Q: The target is a lysozyme inhibitor LprI family protein from Microvirga, possibly just one domain of it: MRLVVALTLLVNPSMSAATDWASPPASLSRTCSASSQVEIGECIAQAYKKADAALNEVWKKALATIQPTDGLTPDRAQEWRDDLIAAQRAWNTFKDKDCSGARSFELLGGSGTSIAVISCLYEYTVTRTKDLEERYLQ
The starting design is a 71-residue minibinder: DDDDGGSVALGPEDLLIMIYFFKINKDDDDDDDYFSYLLSEEQKKLLSEVLKMSDEEFEEFLRAFKASLDQ

Backbone model:
């Protein structure tokens, strides 16, 4: 009985697994399951590249949907496009500062900083793509 | 010689991953605020050299760097 208790206390999954910044985000946990931190990081970097390309495709389509209608003059349609473009630029700056700046300071350059930063960029990109799809392409 | 701040340089695994990320996601980033914390000046210089590499040179660099991490 004492050996079972001692073994249980030595192996606490929640304590041993403490927020590991070297783990892929939940959305990539099956795709980026690898044996080394470097391989996980490379996988996430590739996933980001694909997500960024997908955002660019959705972005072009979303802009193309903004056209004059009976309730929307050509000048007002252009104002809408201009405001969306400005919003996208601001969103990209926010993403870069929040992930590459603030997130890296939260980790103080500790182990897993790269994975945490790239995962942050990835998740914002996927979320923005989904938001534009729902608002413009559905 | 205490690195309590730890802010001036990434460890080798994180450095390699960030170099890989920037290499495959290259864009014309002339803004000087991207690397205020993430990379030391020496690490930025290394990145600049890596970005100039051909794909063949980069694959060899990556292989050699990974081999050094296994030691």
């Amino acid at each position: 009985m004492r050996l079972v208790v001692a073994l249980t206390l030595l192996v606490n999954p929640s304590m041993s697994a403490a927020t590991d910044w070297a783990s892929p985000p939940a959305s990539l946990s099956r795709t980026c399951s690898a044996s080394s931190q470097v391989e996980i990081g490379e996988c996430i970097a590739q996933a980001y590249k694909k997500a960024d390309a997908a955002l660019n495709e959705v972005w072009k389509k979303a802009l193309a949907t903004i056209q004059p209608t009976d309730g929307l003059t050509p000048d007002r349609a252009q104002e809408w496009r201009d405001d969306l473009i400005a919003a996208q630029r601001a969103w990209n700056t926010f993403k870069d500062k929040d992930c590459s700046g603030a997130r890296s300071f939260e980790l103080l350059g500790g182990s897993g900083t790269s994975i945490a930063v790239i995962s942050c960029l990835y998740e914002y990109t996927v979320t923005r793509t989904k938001d534009l799809e729902e608002r413009y392409l559905q | 010689d205490d690195d309590d701040g730890g802010s001036v340089a990434l460890g080798p695994e994180d450095l390699l991953i960030m170099i890989y990320f920037f290499k495959i996601n290259k864009d014309d980033d002339d803004d000087d605020d991207y690397f205020s914390y993430l990379l030391s000046e020496e690490q930025k210089k290394l990145l600049s050299e890596v970005l100039k590499m051909s794909d063949e040179e980069f694959e060899e660099f990556l292989r050699a760097f990974k081999a050094s991490l296994d030691q």
Where do they meet?

A: The binder's first helix lies along a mostly helical target surface that includes Val38, Ala45, Tyr48 and Ile118, and reaches the target loop from Leu108 to Gly112. Its second helix faces the target's Asp96, Ser104 and Phe105. Every structure and every effect on binding here is computed, and none is measured.

Q: The starting design is the current lead, and all substitutions are in the binder. Is the first trial, p.Ala9Ser with p.Phe21Leu and p.Ile24Leu, harmful or helpful?

A: Very harmful, the prediction says. In the first helix, Phe21 sits among the target's Ala45, Tyr48, Ile118 and Leu121, and the smaller leucine no longer reaches Leu121. Leu24 stays against the target but loses the backbone hydrogen bond to its Lys49, while loop position 9 still just grazes the target's Gly109. Either helix change could be responsible.

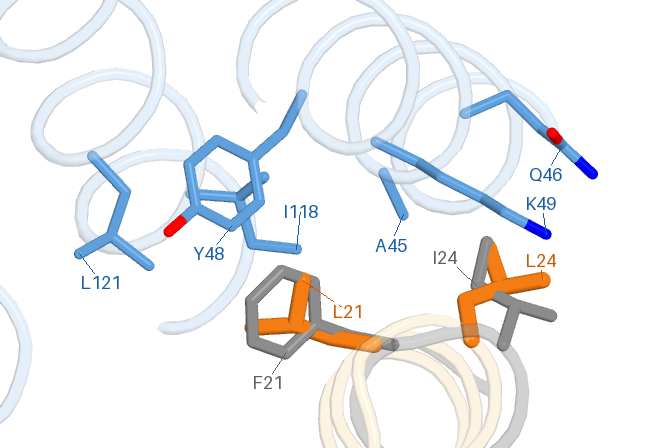
The substitutions p.Phe21Leu and p.Ile24Leu near Tyr48, Lys49 and Leu121, with old side chains gray, new ones orange and target residues blue. Each close-up shows one of several predicted models, with close polar atoms joined by dashes; the text goes by what most predictions agree on, which may be fewer bonds.

Q: Is a variant with p.Asp14His, p.Asp33Val and p.Lys66Leu expected to keep, gain or lose binding?

A: It is likely to lose a great deal, and the model cannot place it reliably. Asp14, in the first helix, hydrogen-bonds to the backbone of the target's Gly112, Thr113 and Ser114, an arrangement that suits a small carboxylate and probably not a ring. Leucine also cannot replace Lys66's salt bridge to the target's Glu42. Asp33 has no lasting contact to lose.

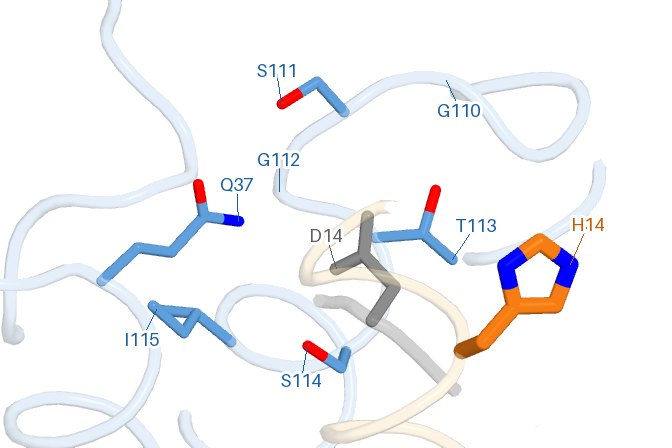
An overlay of p.Asp14His beside the target's Gly112, Thr113 and Ser114.

Q: Up, down or flat: how do p.Gly6Lys, p.Asp14Leu and p.Tyr37Leu affect binding?

A: Sharply down in the prediction, with no dependable placement. Leu14 has no side-chain atoms that can accept those hydrogen bonds. Leu37 removes a second-helix ring that rests against the target's Ser104, Phe105 and Leu108. Gly6 lies outside the interface.

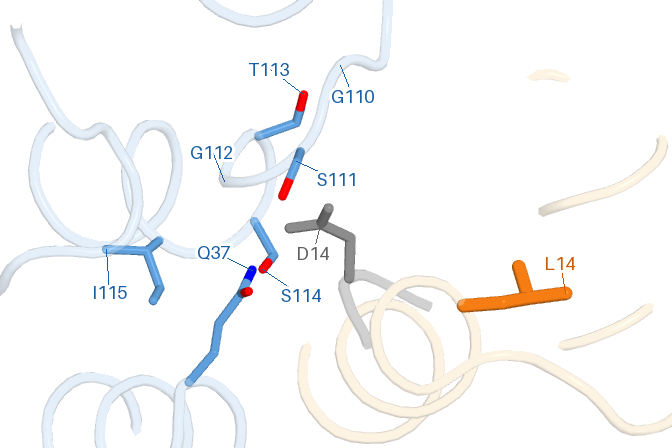
An overlay of p.Asp14Leu near target residues Gly110 to Ile115.

Q: How would p.Val8Ile, p.Ala9Gly and p.Tyr37His change the interaction?

A: They likely wouldn't change it. His37 keeps a ring against the target's Phe105 and hydrogen-bonds to Ser104, but gives up Leu108, which the binder's Ile8 now brushes. Gly9 loses a faint contact, and the binder's Leu10 leaves the target's Thr113. Gains and losses may cancel, and the lead stands.

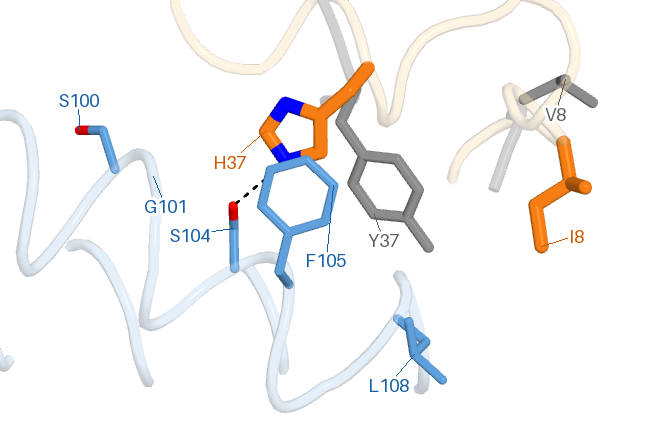
An overlay of p.Tyr37His and p.Val8Ile around the target's Ser104, Phe105 and Leu108.

Q: Do p.Ala9Lys, p.Glu13Ala and p.Ile17Glu bring stronger binding than the current lead?

A: No, predicted binding weakens greatly, and the complex is uncertain. In the first helix, Ile17 nestles against the target's Gln37, Val38, Gly41 and Ser114, where burying a charge is probably costly. Ala13 also shortens a side chain that leans on Val38, and Lys9 adds charge near the target loop.

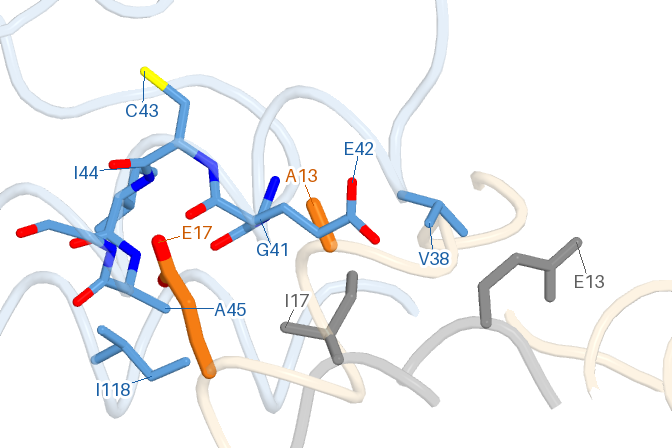
An overlay of p.Ile17Glu and p.Glu13Ala near the target's Val38, Gly41 and Glu42.

Q: Are p.Ile17Tyr, p.Ile24Thr and p.Leu38Gln harmful or helpful?

A: Very harmful, apparently, with no trustworthy model of the complex. Tyrosine may be too large for the space at position 17. The other substitutions add polarity where the binder's Ile24 meets the target's Ala45 and Gln46, and where its Leu38 meets the target's Ser104.

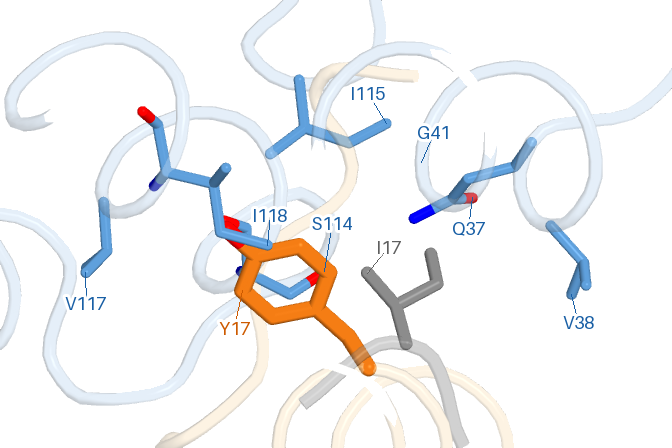
An overlay of p.Ile17Tyr among the target's Val38, Gly41 and Ser114.

Q: With p.Met18Leu, p.Tyr37His and p.Lys45Glu, should binding be kept, gained or lost?

A: Likely kept, so the lead stays. His37 again trades contact with the target's Leu108 for a hydrogen bond to Ser104. In the first helix, Leu18 holds the target's Ser114 but loses Ile118. The charge reversal at binder position 45 lies away from the target.

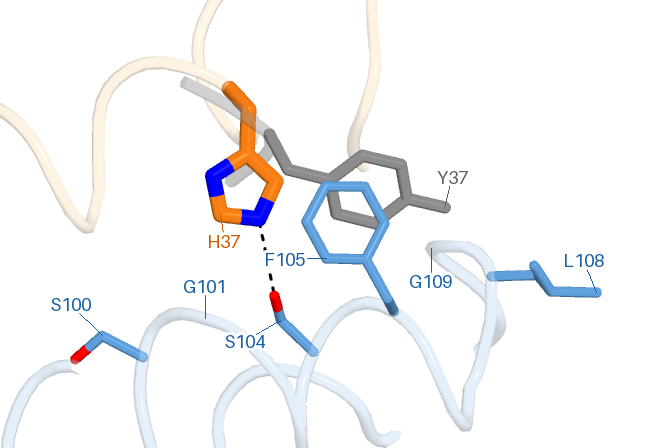
The substitution p.Tyr37His beside the target's Ser104, Phe105 and Leu108.

Q: Up, down or flat for p.Asp14Asn, p.Ile17Thr and p.Ile24Arg?

A: Far down, as computed, and the binder finds no convincing position. All of these alter the first helix's contact face: Asn14 removes a charge, Thr17 puts a hydroxyl into a snug spot, and Arg24 brings positive charge near the target's Lys49. Their shares cannot be separated.

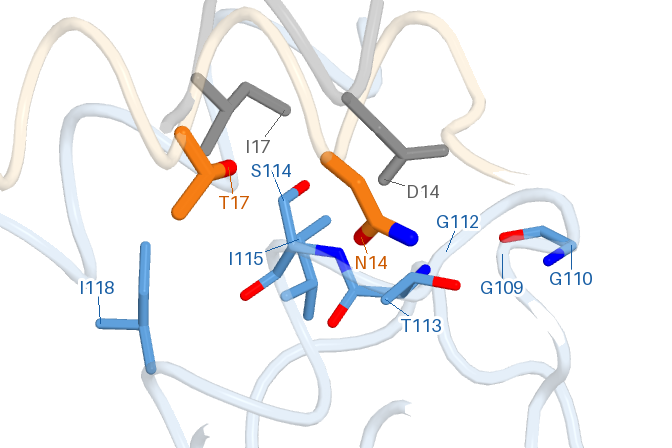
An overlay of p.Asp14Asn and p.Ile17Thr near the target's Gly112, Thr113 and Ser114.

Q: How would p.Phe21Pro, p.Leu62Tyr and p.Leu69Phe change the interaction?

A: They would weaken it severely, by prediction, leaving the arrangement unresolved. Proline removes Phe21's aromatic ring and probably distorts the first helix. The fourth-helix leucines only skim the target's Glu42 and Val38, though larger rings there could disturb the binder's fold.

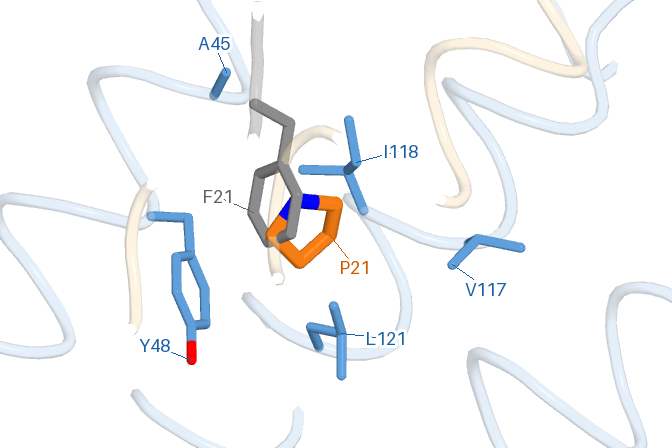
An overlay of p.Phe21Pro facing the target's Tyr48, Ile118 and Leu121.

Q: Do p.Gly5Ser, p.Leu10Ile and p.Ile17Val improve on the current lead?

A: No; predicted binding about matches it, and nothing is carried forward. Val17 lets go of the target's Gln37 but keeps Val38, Gly41 and Ser114, suggesting that a compact nonpolar side chain is enough. Ile10 exchanges the target's Thr113 for a light touch on Gly109, and position 5 stays clear.

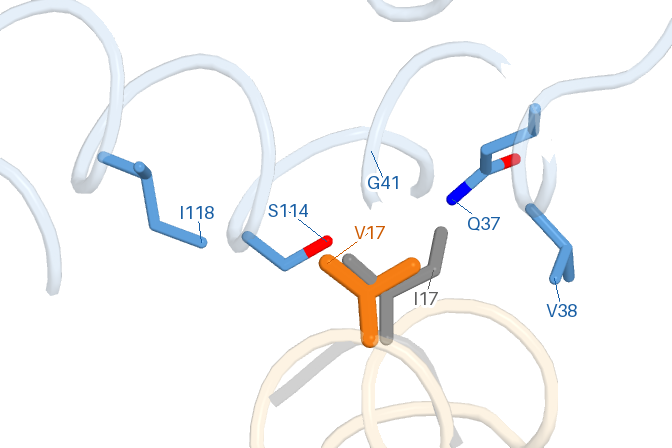
An overlay of p.Ile17Val near the target's Gln37, Val38 and Gly41.

Q: Are p.Gly6Arg, p.Phe21Tyr and p.Lys66Glu harmful or helpful?

A: Strongly harmful in the model, which settles on no reliable complex. Glu66 would face the target's Glu42 with a like charge in place of a salt bridge, and Tyr21 brings a hydroxyl into a largely nonpolar patch. Arg6 replaces a loop glycine that has no regular partner.

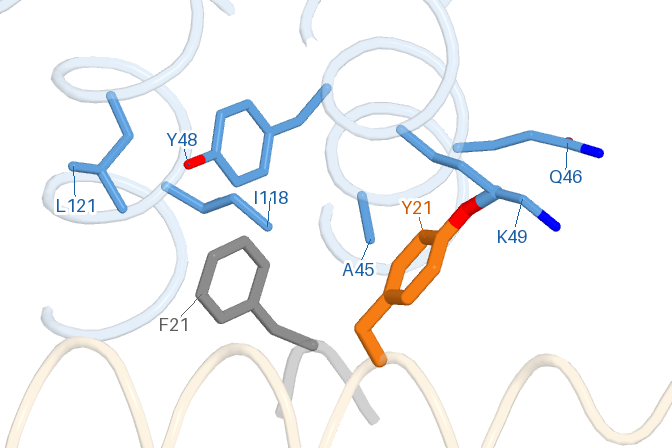
The substitution p.Phe21Tyr among the target's Ala45, Tyr48, Ile118 and Leu121.

Q: Would p.Asp14Asn, p.Asn25Gly and p.Tyr34Ala keep, gain or lose binding?

A: They are likely to lose binding. Asn14 still hydrogen-bonds to the target backbone, though in a shifted pattern. Gly25 gives up the target's Tyr48, and Ala34, in the second helix, gives up Asp96 and only grazes Ser100. The binder's Leu10 and Tyr37 also lose the target's Thr113 and Phe105, respectively, so the loss may be spread widely.

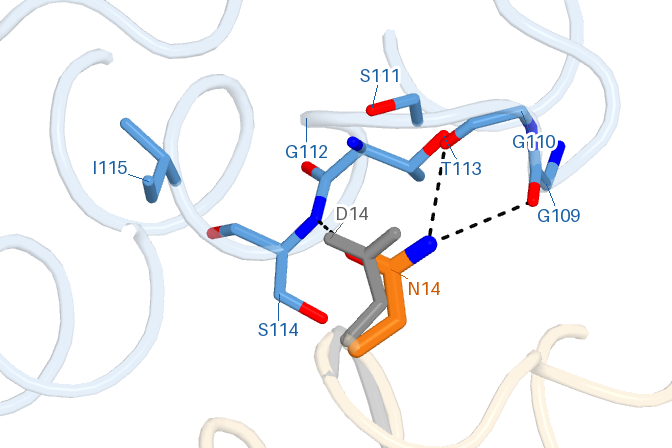
The substitution p.Asp14Asn beside target residues Gly109 to Ser114.

Q: Up, down or flat with p.Gly11Pro, p.Asp31Ile and p.Tyr37His?

A: Up, by prediction, and this becomes the current lead. Pro11 lightly meets the target's Gly109 to Ser111 and may stiffen the loop entering the first helix. Nearby, the binder's Asp14 gains the target's Ser111 and rearranges its bonding to Ser114, while Met18 loses the target's Ile118. His37 bonds to the target's Ser104, but it also does so in variants that show no gain. Ile31 stays off the target, and no substitution can be singled out.

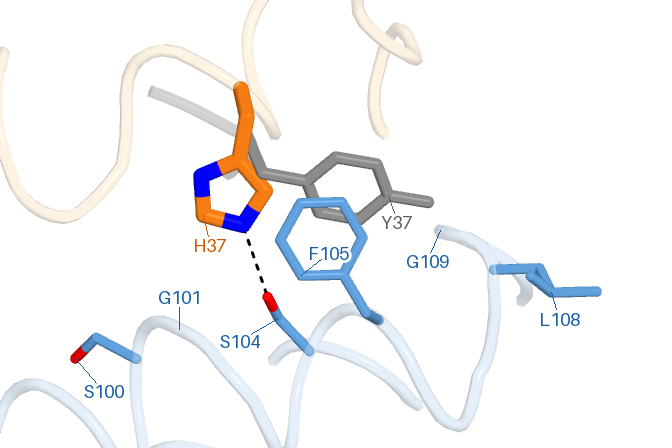
The substitution p.Tyr37His near the target's Ser100, Ser104 and Phe105.

Q: How would p.Leu10Arg, p.Pro11Tyr and p.Phe21Tyr change this lead's interaction?

A: They are expected to weaken it. The binder shifts: Arg10 leaves the target's Thr113, Tyr11 leans on its Met15, Gly110 and Ser111, and Tyr34 loses a hydrogen bond to its Asp96. Tyr21 keeps phenylalanine's neighbours, so any cost there may come from burying the hydroxyl.

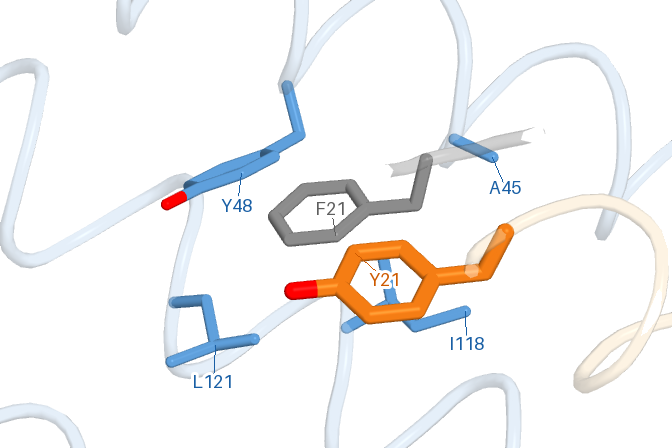
The substitution p.Phe21Tyr beside the target's Tyr48, Ile118 and Leu121.

Q: Do p.Val8Met, p.Phe21Tyr and p.Asn25Ser bring stronger binding?

A: No, modelled binding weakens. Met8 moves from the target's Gly109 to Phe105 and Leu108, but Tyr21 loses Ala45, and the shorter Ser25 loses Tyr48 and Lys49. Tyrosine at position 21 again accompanies a decline, though never on its own.

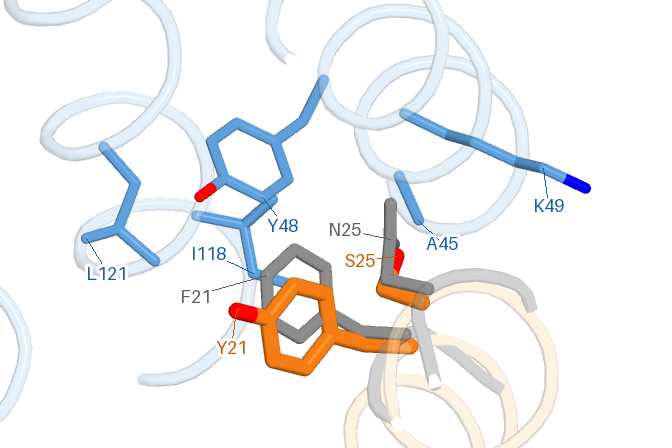
The substitutions p.Phe21Tyr and p.Asn25Ser near the target's Ala45, Tyr48 and Lys49.

Q: Are p.Val8Thr, p.Asp14Ala and p.Asn25Asp harmful or helpful?

A: Very harmful, according to the prediction. Ala14 retains only a backbone hydrogen bond to the target's Ser114, and Asp25 puts negative charge close to the target's Asp52. Thr8 comes away from the target, and the binder's Glu13 and Ile17 lose the target's Gln37. Missing hydrogen bonds and repulsion probably both contribute.

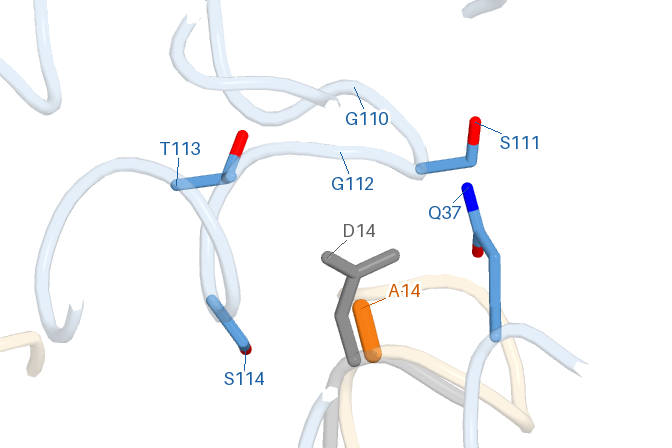
The substitution p.Asp14Ala beside the target's Gly112, Thr113 and Ser114.

Q: Should p.Phe22Ile, p.Tyr34His and p.Leu39Phe keep, gain or lose binding?

A: They are likely to gain binding, and the variant becomes the current lead. His34 preserves tyrosine's contact and hydrogen bond with the target's Asp96, while positions 22 and 39 stay off the target. Elsewhere, the binder's Met18 regains the target's Ile118, Ile24 settles against Lys49, and Asp14 rearranges its bonding to Ser114 again. The substitutions' own contacts don't explain the gain; subtle repacking of the binder might.

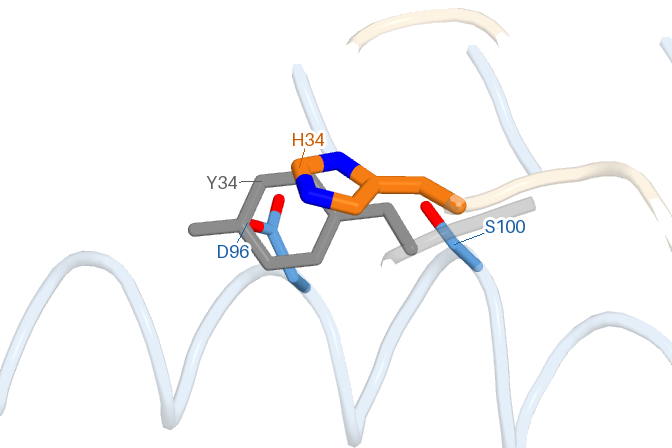
The substitution p.Tyr34His near the target's Asp96 and Ser100.

Q: Up, down or flat for p.Val8Ile, p.Asp30Asn and p.Glu42Ser?

A: Flat, as computed, so the lead remains. Ile8 rests on the target's Phe105 where valine only brushes Leu108, without evident benefit. Binder positions 30 and 42 lie outside the interface before and after.

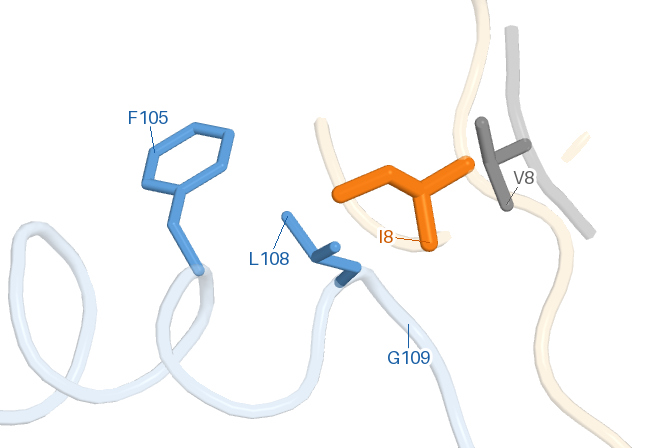
The substitution p.Val8Ile near the target's Phe105, Leu108 and Gly109.

Q: Which design is best overall?

A: The one carrying p.Gly11Pro, p.Phe22Ile, p.Asp31Ile, p.Tyr34His, p.Tyr37His and p.Leu39Phe. It is predicted to bind far better than the start, with a confidently modelled interface. Its sequence is: DDDDGGSVALPPEDLLIMIYFIKINKDDDDIDDHFSHLFSEEQKKLLSEVLKMSDEEFEEFLRAFKASLDQ

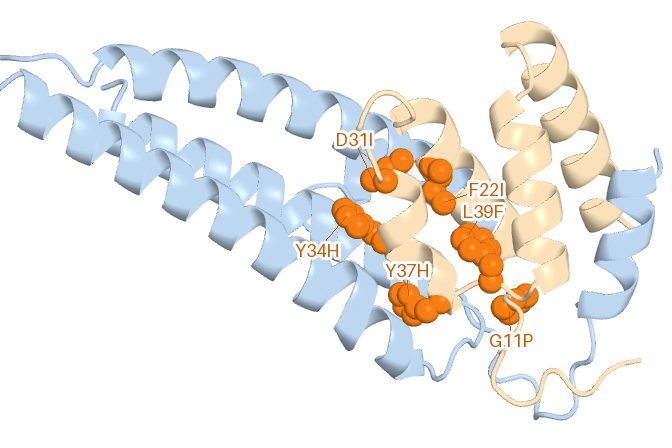
The whole final complex, with the target pale blue, the binder pale orange and side chains that differ from the start as orange spheres.

Q: What does this target want from a binder?

A: The predictions favor keeping the first helix's contact face, although substitutions come in groups and each preference is an inference. That means aspartate at position 14 for the target's Gly112 to Ser114 backbone, isoleucine or valine at 17 against Val38 and Gly41, and phenylalanine at 21 for the patch around Tyr48 and Leu121. The binder's Tyr20, Ile24 and Asn25 extend this face along the target's Gln46 to Lys49, and its Lys66 pairs with the target's Glu42.

Rings that can hydrogen-bond suit binder positions 34 and 37, opposite the target's Asp96 and Ser104, and proline at 11 appears compatible with the glycine-rich target loop. The predictions argue against replacing Asp14 or Phe21, against bulk or polarity at 17, against trimming 25 or 34, and against acidic side chains at 25 or 66, where the target is itself acidic.